Side-chain substitutions in a nanobody against a response regulator

Target, a response regulator transcription factor from Alteromonadaceae (possibly a single domain): MRILLVDDDPTIIEVFEMHIQHYYKDCFICSATNGIEALEMCRDNTFDLVLTDGKMPKMDGVELSKELKEINYSGVIILLTGYHEMNDGSNLEEFGIAKVLLKPVKLEDVRACIDLVRDKLSSNRQN

Starting binder, a nanobody: EVQLVESGGGVVQPGGSLRLSCVASRIILADRWIAWYRQTPGNQRDWLATILDDGSIYYADSVKGRFTVSRDNAKNTVYLQMNSLRPEDTALYYCRDLWFDYWGQGTLVTVSS

Folding the sequences together gives this model.
Amino acid sequence: MRILLVDDDPTIIEVFEMHIQHYYKDCFICSATNGIEALEMCRDNTFDLVLTDGKMPKMDGVELSKELKEINYSGVIILLTGYHEMNDGSNLEEFGIAKVLLKPVKLEDVRACIDLVRDKLSSNRQN
Amino acid sequence: EVQLVESGGGVVQPGGSLRLSCVASRIILADRWIAWYRQTPGNQRDWLATILDDGSIYYADSVKGRFTVSRDNAKNTVYLQMNSLRPEDTALYYCRDLWFDYWGQGTLVTVSS
Repeated sequence: MRILLVDDDPTIIEVFEMHIQHYYKDCFICSATNGIEALEMCRDNTFDLVLTDGKMPKMDGVELSKELKEINYSGVIILLTGYHEMNDGSNLEEFGIAKVLLKPVKLEDVRACIDLVRDKLSSNRQN
Repeated sequence: EVQLVESGGGVVQPGGSLRLSCVASRIILADRWIAWYRQTPGNQRDWLATILDDGSIYYADSVKGRFTVSRDNAKNTVYLQMNSLRPEDTALYYCRDLWFDYWGQGTLVTVSS
């Protein structure tokens, strides 16, 4: 399973990488510090899961998700947000966002998202 | 108003130990990602360790095995236990709430003969 972490805070990236690799030893993890970098990586690579912060310089997480939807990107997009960025969720499908996790983010919710995507990948391979 | 306050800094000889505290007001630390950083003059803040919402703890390689983080939910406090201190550990130490970017004002640790 291939995961892209998108956040402009290097501490958050490093801690996510350490935690995910501890629980999911078969995951391949890349990181990007803004939406433009993340979009370029998604064009060159197939990620099964994109965990993106909502607020970032250059291109934010919602803009990234819209761009990925425009190219029919196959990866699941999950947005990490404070209460104001996607507070009602009414535009999630339009923006290509599968789920929103509200800050402060809980690790059990992150693991649940990873597990859901892993189960989807396993079902697709068997079919 | 949210405040994080570090304490427990001081002067200690090489090989000594100190325990730093990070106490919060108006937020509950139990479910938060709380990190420790340190800063020397003229340098950026260096990440040291983070305790996550589920109690998982991650350390920078430079302090692994010497520093230990813990949390006391009853006191709304996160601790940094520093053992086997070295002169290069001399710095201003900060705690931070990672998701909301709350910082303390720092506590000074000096390791010298």

The target site includes a helical face (T11, I12, E14, V15, F16, M18, H19), loop residue D9, strand residues D7 and L80, and the K103 to K106 loop leading to helical L107. Numbering is sequential along each chain, not by an antibody scheme. All structures and binding effects here are computed, not measured.

Each variant is made from and compared with the template, the best design so far. Substitutions are always in the binder, and the residues they contact belong to the target.

Variant 1. Problem: Does D54Y, in CDR2, bind less well than the template? Solution: Yes, far less well, by prediction. Aspartate lies against L107 and forms a salt bridge with R111; tyrosine instead rests on K106 and hydrogen-bonds to it. Binder T50 and L52 lose V15, and W33 loses its hydrogen bond to the V105 backbone, suggesting that the larger residue unsettles the wider fit.

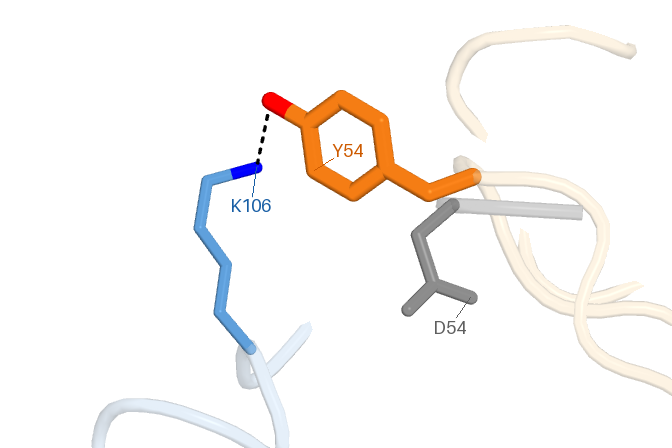
D54Y near target K106, with the old binder overlaid on the new pose, the old side chain gray, the new orange and the target blue. Here and below, any dashes link polar atoms that lie close in one sampled model; some don't hold up in repeat predictions, and the text doesn't count them.

Variant 2. Problem: Is Y58F, in CDR2, bad news for binding? Solution: Yes, predicted binding suffers greatly. Tyrosine lies against M18 and H19 and hydrogen-bonds to H19; phenylalanine touches V15 and M18 but loses H19. Only a hydroxyl is removed, so that group probably helps position the ring.

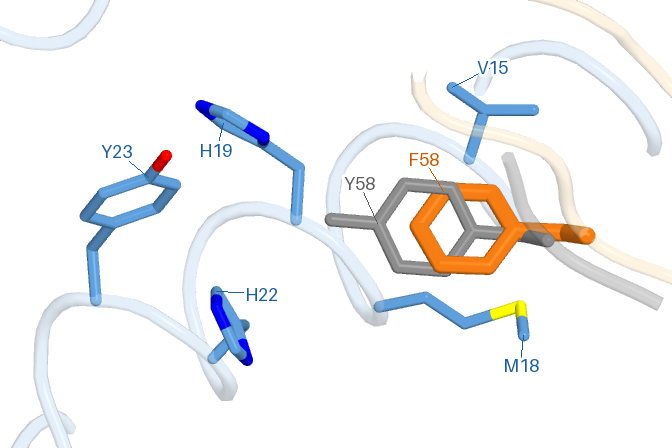
Y58F with target V15, M18 and H19.

Variant 3. Problem: Does D53E/F100D, in CDR2 and CDR3, favour binding or disfavour it? Solution: Neither, the model suggests. Glutamate keeps aspartate's contacts with K106 and L107, including the backbone hydrogen bond. D100 gives up phenylalanine's packing on K103 and P104, and binder D54 loses its salt bridge. These contacts may be dispensable, though opposing effects could cancel. The template stays.

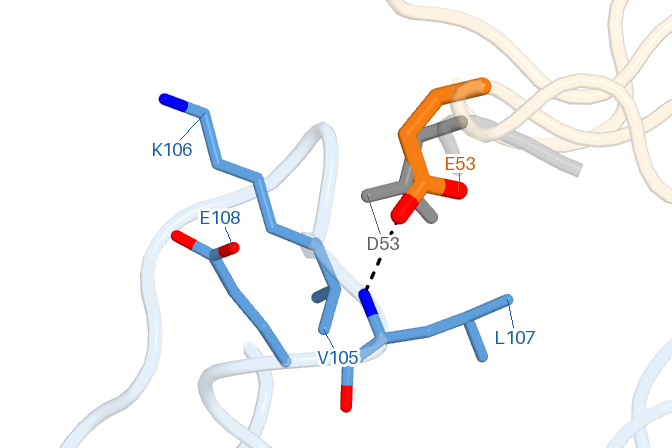
D53E with target V105 to E108.

Variant 4. Problem: What is Y58A/L98F likely to do to binding? Solution: Likely diminish it sharply. Alanine touches V15 and M18 but cannot hydrogen-bond to H19. In CDR3, F98 keeps leucine's contacts with T11 and I12 and adds D9. Losing the tyrosine is a plausible cause, but L98F is not tested alone.

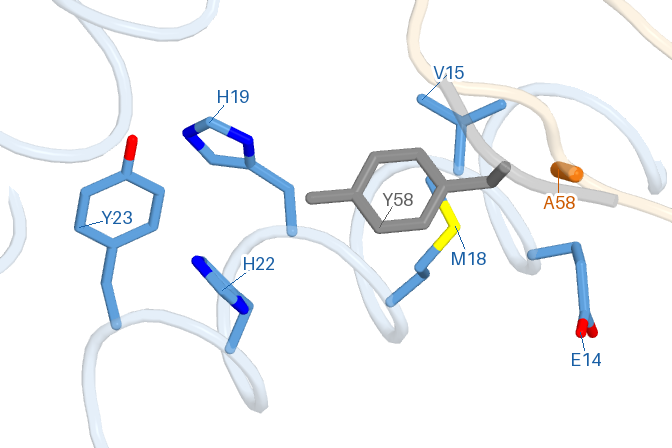
Y58A with target V15, M18 and H19.

Variant 5. Problem: Would W33G/Y58W compromise the binder's hold? Solution: Yes, severely, by prediction. In CDR1, W33 normally covers V15, F16 and L107, which glycine has no side chain to do, and tryptophan at 58 replaces the partner of H19. The variant cannot be placed reliably on the target, so its contacts and each substitution's share are unknown.

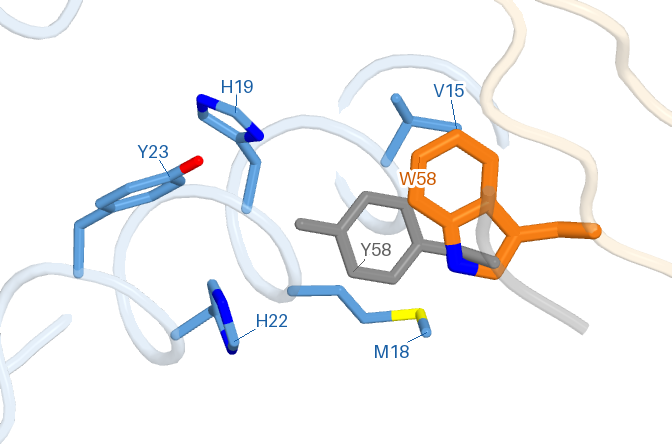
Y58W with target V15, M18 and H19.

Variant 6. Problem: Does binding get worse or better with T50V/D53I, both in CDR2? Solution: Better, most likely. Valine keeps threonine's contact with V15, swapping a hydroxyl for a methyl. Isoleucine leaves K106 and L107, giving up a backbone hydrogen bond, and settles on P104. Binder Y58 also gains V15 and L107, while D54 loses its salt bridge. Nonpolar side chains appear to suit these nonpolar partners, though the credit cannot be divided. This becomes the template.

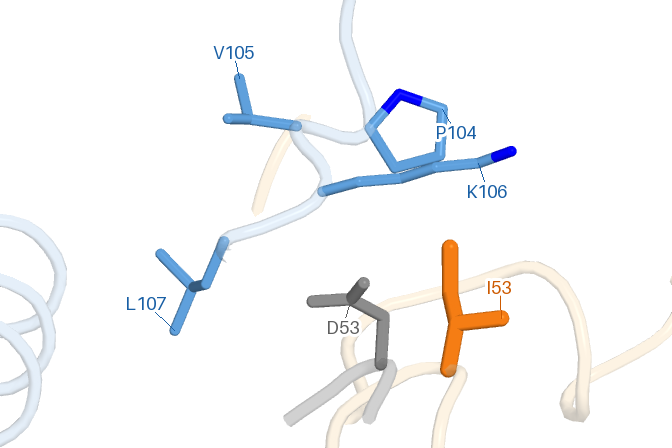
D53I with target P104 to L107.

Variant 7. Problem: Does L52V, in CDR2, bind less well than the new template? Solution: No, it is predicted to bind better. Both side chains touch L107, but binder W33 now also packs against V105, while framework W47 loses a hydrogen bond to E14. The shorter valine may let W33 settle closer. The template now carries T50V/L52V/D53I.

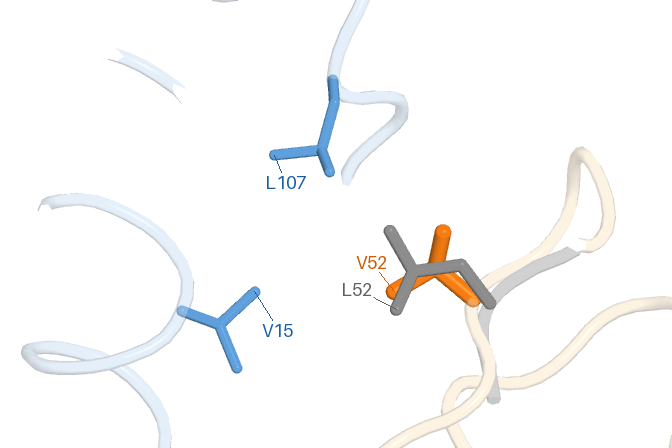
L52V with target V15 and L107.

Variant 8. Problem: Is V52I/Y58S bad news for binding? Solution: Yes, predicted binding falls steeply. Isoleucine still touches L107, but W33 loses its packing on V105. Serine retains only M18 from tyrosine's reach across V15, M18, H19 and L107. Either change could contribute.

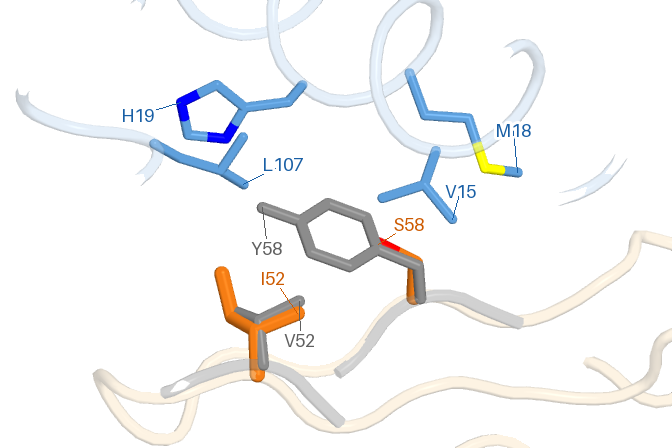
V52I/Y58S with target V15, M18, H19 and L107.

Variant 9. Problem: Does V50T/I53D favour binding or disfavour it? Solution: It disfavours it, in the model. Threonine still meets V15, and aspartate leaves P104 to regain K106 and the hydrogen bond to the L107 backbone. Binder W33 loses packing on V105, and Y58 loses L107. This reversal of variant 6 suggests that the nonpolar pair is worth more than the recovered bond.

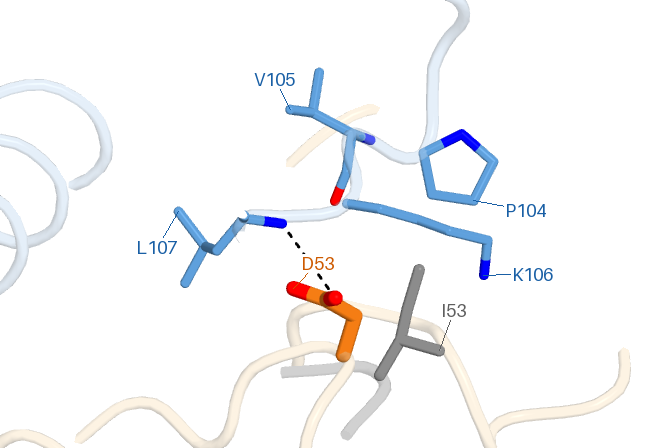
I53D with target P104 to L107.

Variant 10. Problem: What is D31Y, in CDR1, likely to do to binding? Solution: Likely nothing. D31 forms a salt bridge with K106 in the starting design, but in the template it only grazes P104, as does tyrosine. Binder W47 regains its bond to E14 without evident benefit. The template stays.

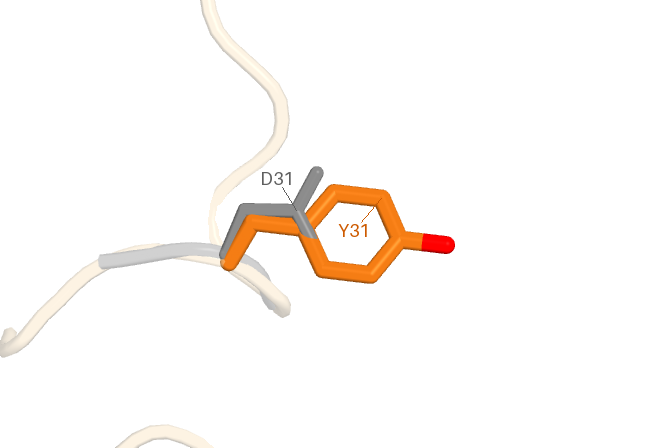
D31Y, with no target residue near enough to draw.

Variant 11. Problem: Would W99R/F100W, in CDR3, compromise the hold? Solution: Yes, it would probably loosen greatly. W99 nestles among I12, F16, L80, K103, P104 and V105; arginine keeps only K103. W100 finds no lasting contact where phenylalanine meets K103 and P104. Since variant 3 tolerates losing those contacts, the likelier cause is replacing W99 with a charged residue at a largely hydrophobic pocket.

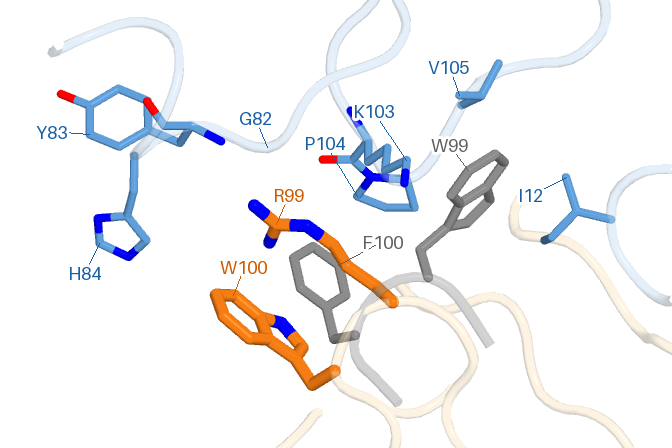
W99R/F100W with target I12, K103, P104 and V105.

Variant 12. Problem: Does binding get worse or better with V52L/Y58Q? Solution: Much worse, most likely. Leucine keeps L107, but W33 loses its packing on V105, undoing the gain in variant 7. Glutamine touches V15 and M18 yet, although it can form hydrogen bonds, misses H19, and it loses L107 too. Both substitutions probably cost something.

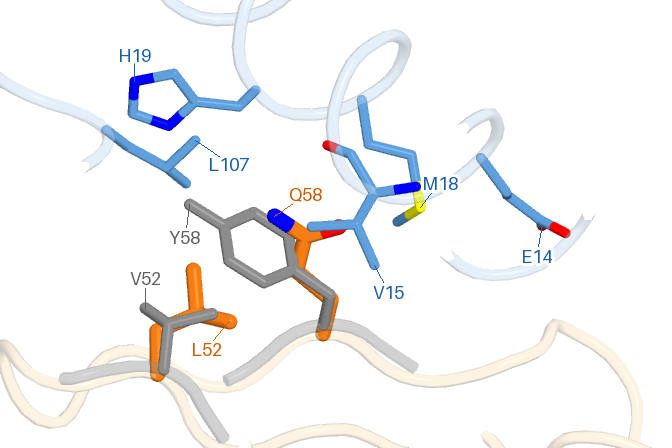
V52L/Y58Q with target V15, M18, H19 and L107.

Variant 13. Problem: Does Y58R bind less well than the template? Solution: Yes, far less well, by prediction. Arginine keeps M18 and forms a salt bridge with E14, but abandons V15, H19 and L107. Framework Y37 and W47 lose packing on T11 and M18, respectively. The new charge pair apparently cannot replace the tyrosine's fit.

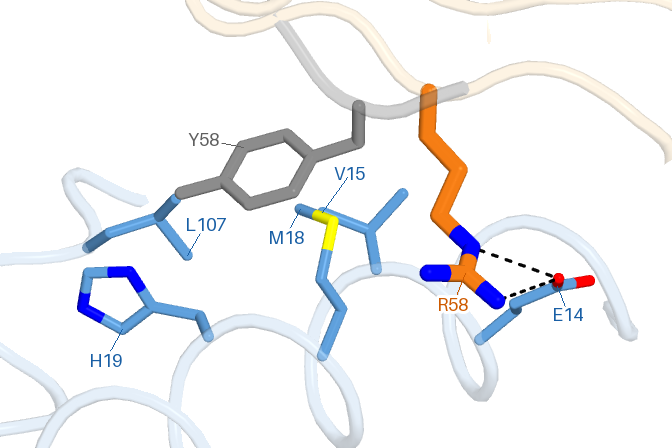
Y58R with target E14, M18 and H19.

Variant 14. Problem: Is Y58T bad news for binding? Solution: Yes, predicted binding suffers, though less than with the other replacements here. Threonine keeps V15 and M18 but loses H19 and L107. The rest of the interface is undisturbed, which may soften the loss.

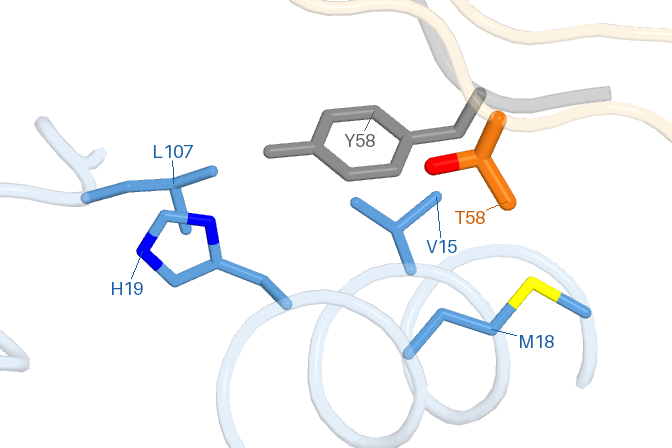
Y58T with target V15, M18, H19 and L107.

Variant 15. Problem: Does D31N favour binding or disfavour it? Solution: Neither, it seems from the model. Asparagine brushes P104 just as aspartate does, so the negative charge appears unimportant here. The template stays.

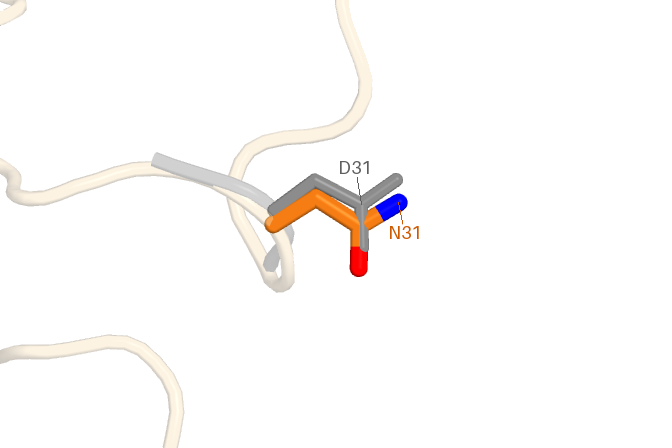
D31N, with no target residue in drawing range.

Variant 16. Problem: What is I53W/W99Y likely to do to binding? Solution: Likely diminish it greatly. W53 trades P104 for K106 and a hydrogen bond to the V105 backbone. Y99 keeps I12, K103, P104 and V105 but loses F16 and L80. The smaller ring may underfill the pocket, although I53W could share the blame.

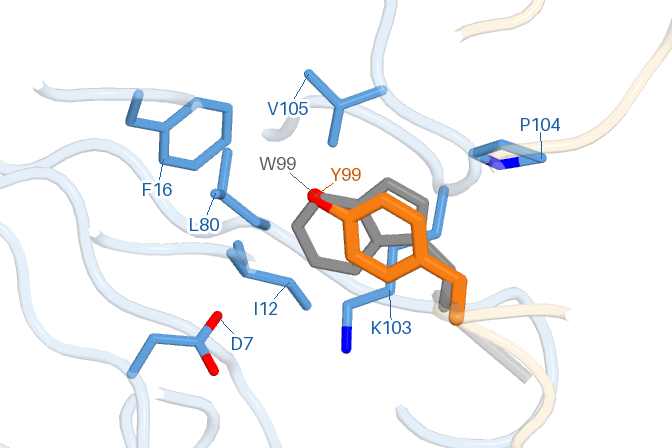
W99Y with target I12, F16, L80 and K103 to V105.

Variant 17. Problem: Would Y58S compromise the hold? Solution: Yes, likely by a wide margin. Serine only skims V15 and M18, and loses H19 and L107. A hydroxyl without the ring seems too short to bridge this surface. This substitution alone could account for the outcome of variant 8.

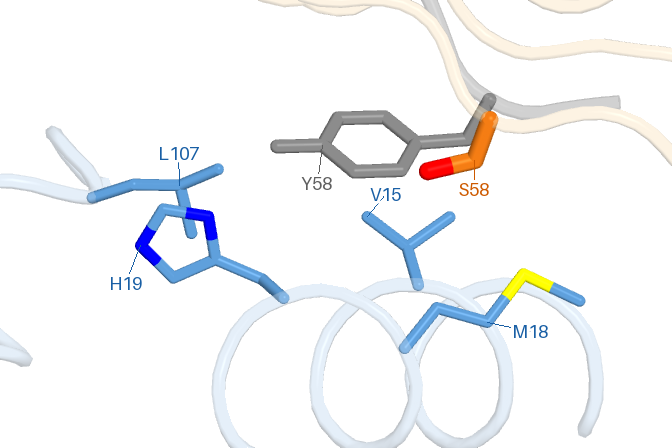
Y58S with target V15, M18, H19 and L107.

Variant 18. Problem: Does binding get worse or better with W33Y/R96Y? Solution: Much worse, most likely. Y33 keeps V105 and its backbone hydrogen bond and adds P104, but loses V15, F16 and L107. In CDR3, Y96 hardly reaches D9, arginine's salt-bridge partner. Hydrophobic cover and a charge pair vanish together, so their costs cannot be separated.

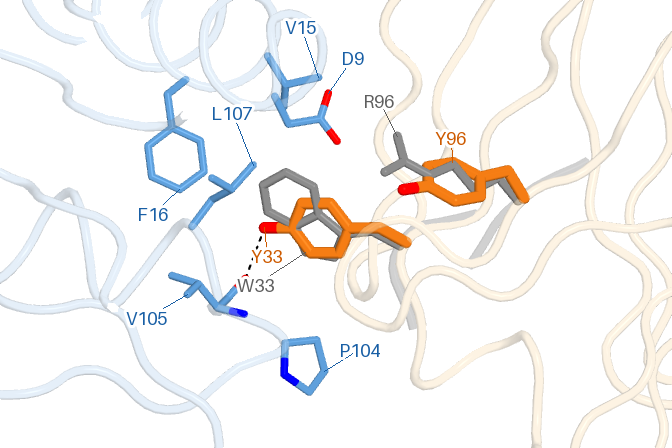
W33Y/R96Y with target D9, V15, F16, V105 and L107.

Variant 19. Problem: Does D31E bind less well than the template? Solution: No, just as well, by prediction. The longer glutamate still only grazes P104, consistent with a position at the edge of the interface. The template stays.

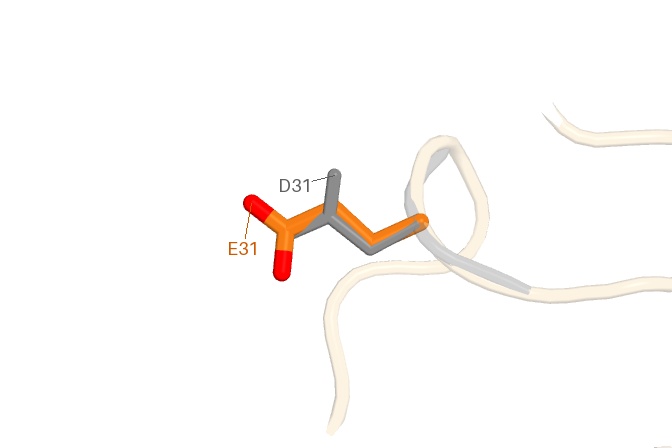
D31E, with no target residue close enough to show.

The best design overall is variant 7, carrying T50V/L52V/D53I, with a confidently modelled interface and predicted binding far better than the starting binder's: EVQLVESGGGVVQPGGSLRLSCVASRIILADRWIAWYRQTPGNQRDWLAVIVIDGSIYYADSVKGRFTVSRDNAKNTVYLQMNSLRPEDTALYYCRDLWFDYWGQGTLVTVSS

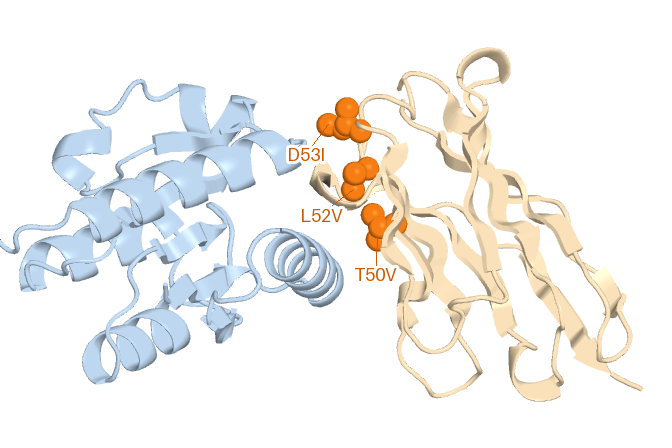
The final complex, with the target pale blue, the binder pale orange and the side chains changed from the start as orange spheres.

Against this target, the predictions favour a binder built around three aromatic residues. Y58 spans target V15, M18 and L107 and hydrogen-bonds to H19, apparently needing both ring and hydroxyl. W99 fills the pocket by I12, F16 and L80, and W33 links V15 and F16 to V105 and L107. The evidence for both tryptophans comes from paired substitutions.

Around them, the predictions favour compact nonpolar residues in CDR2: valine at 52 against L107, and the V50 and I53 pair against V15 and P104. Binder R96 supplies a positive charge for D9, and Y37, W47 and L98 cover the helix around T11, though none is tested alone. Position 31 tolerates every residue tried, and F100 may be dispensable. The predictions argue against replacing Y58, shrinking either tryptophan, putting tyrosine at 54, or trading hydrophobic packing for an isolated hydrogen bond or salt bridge.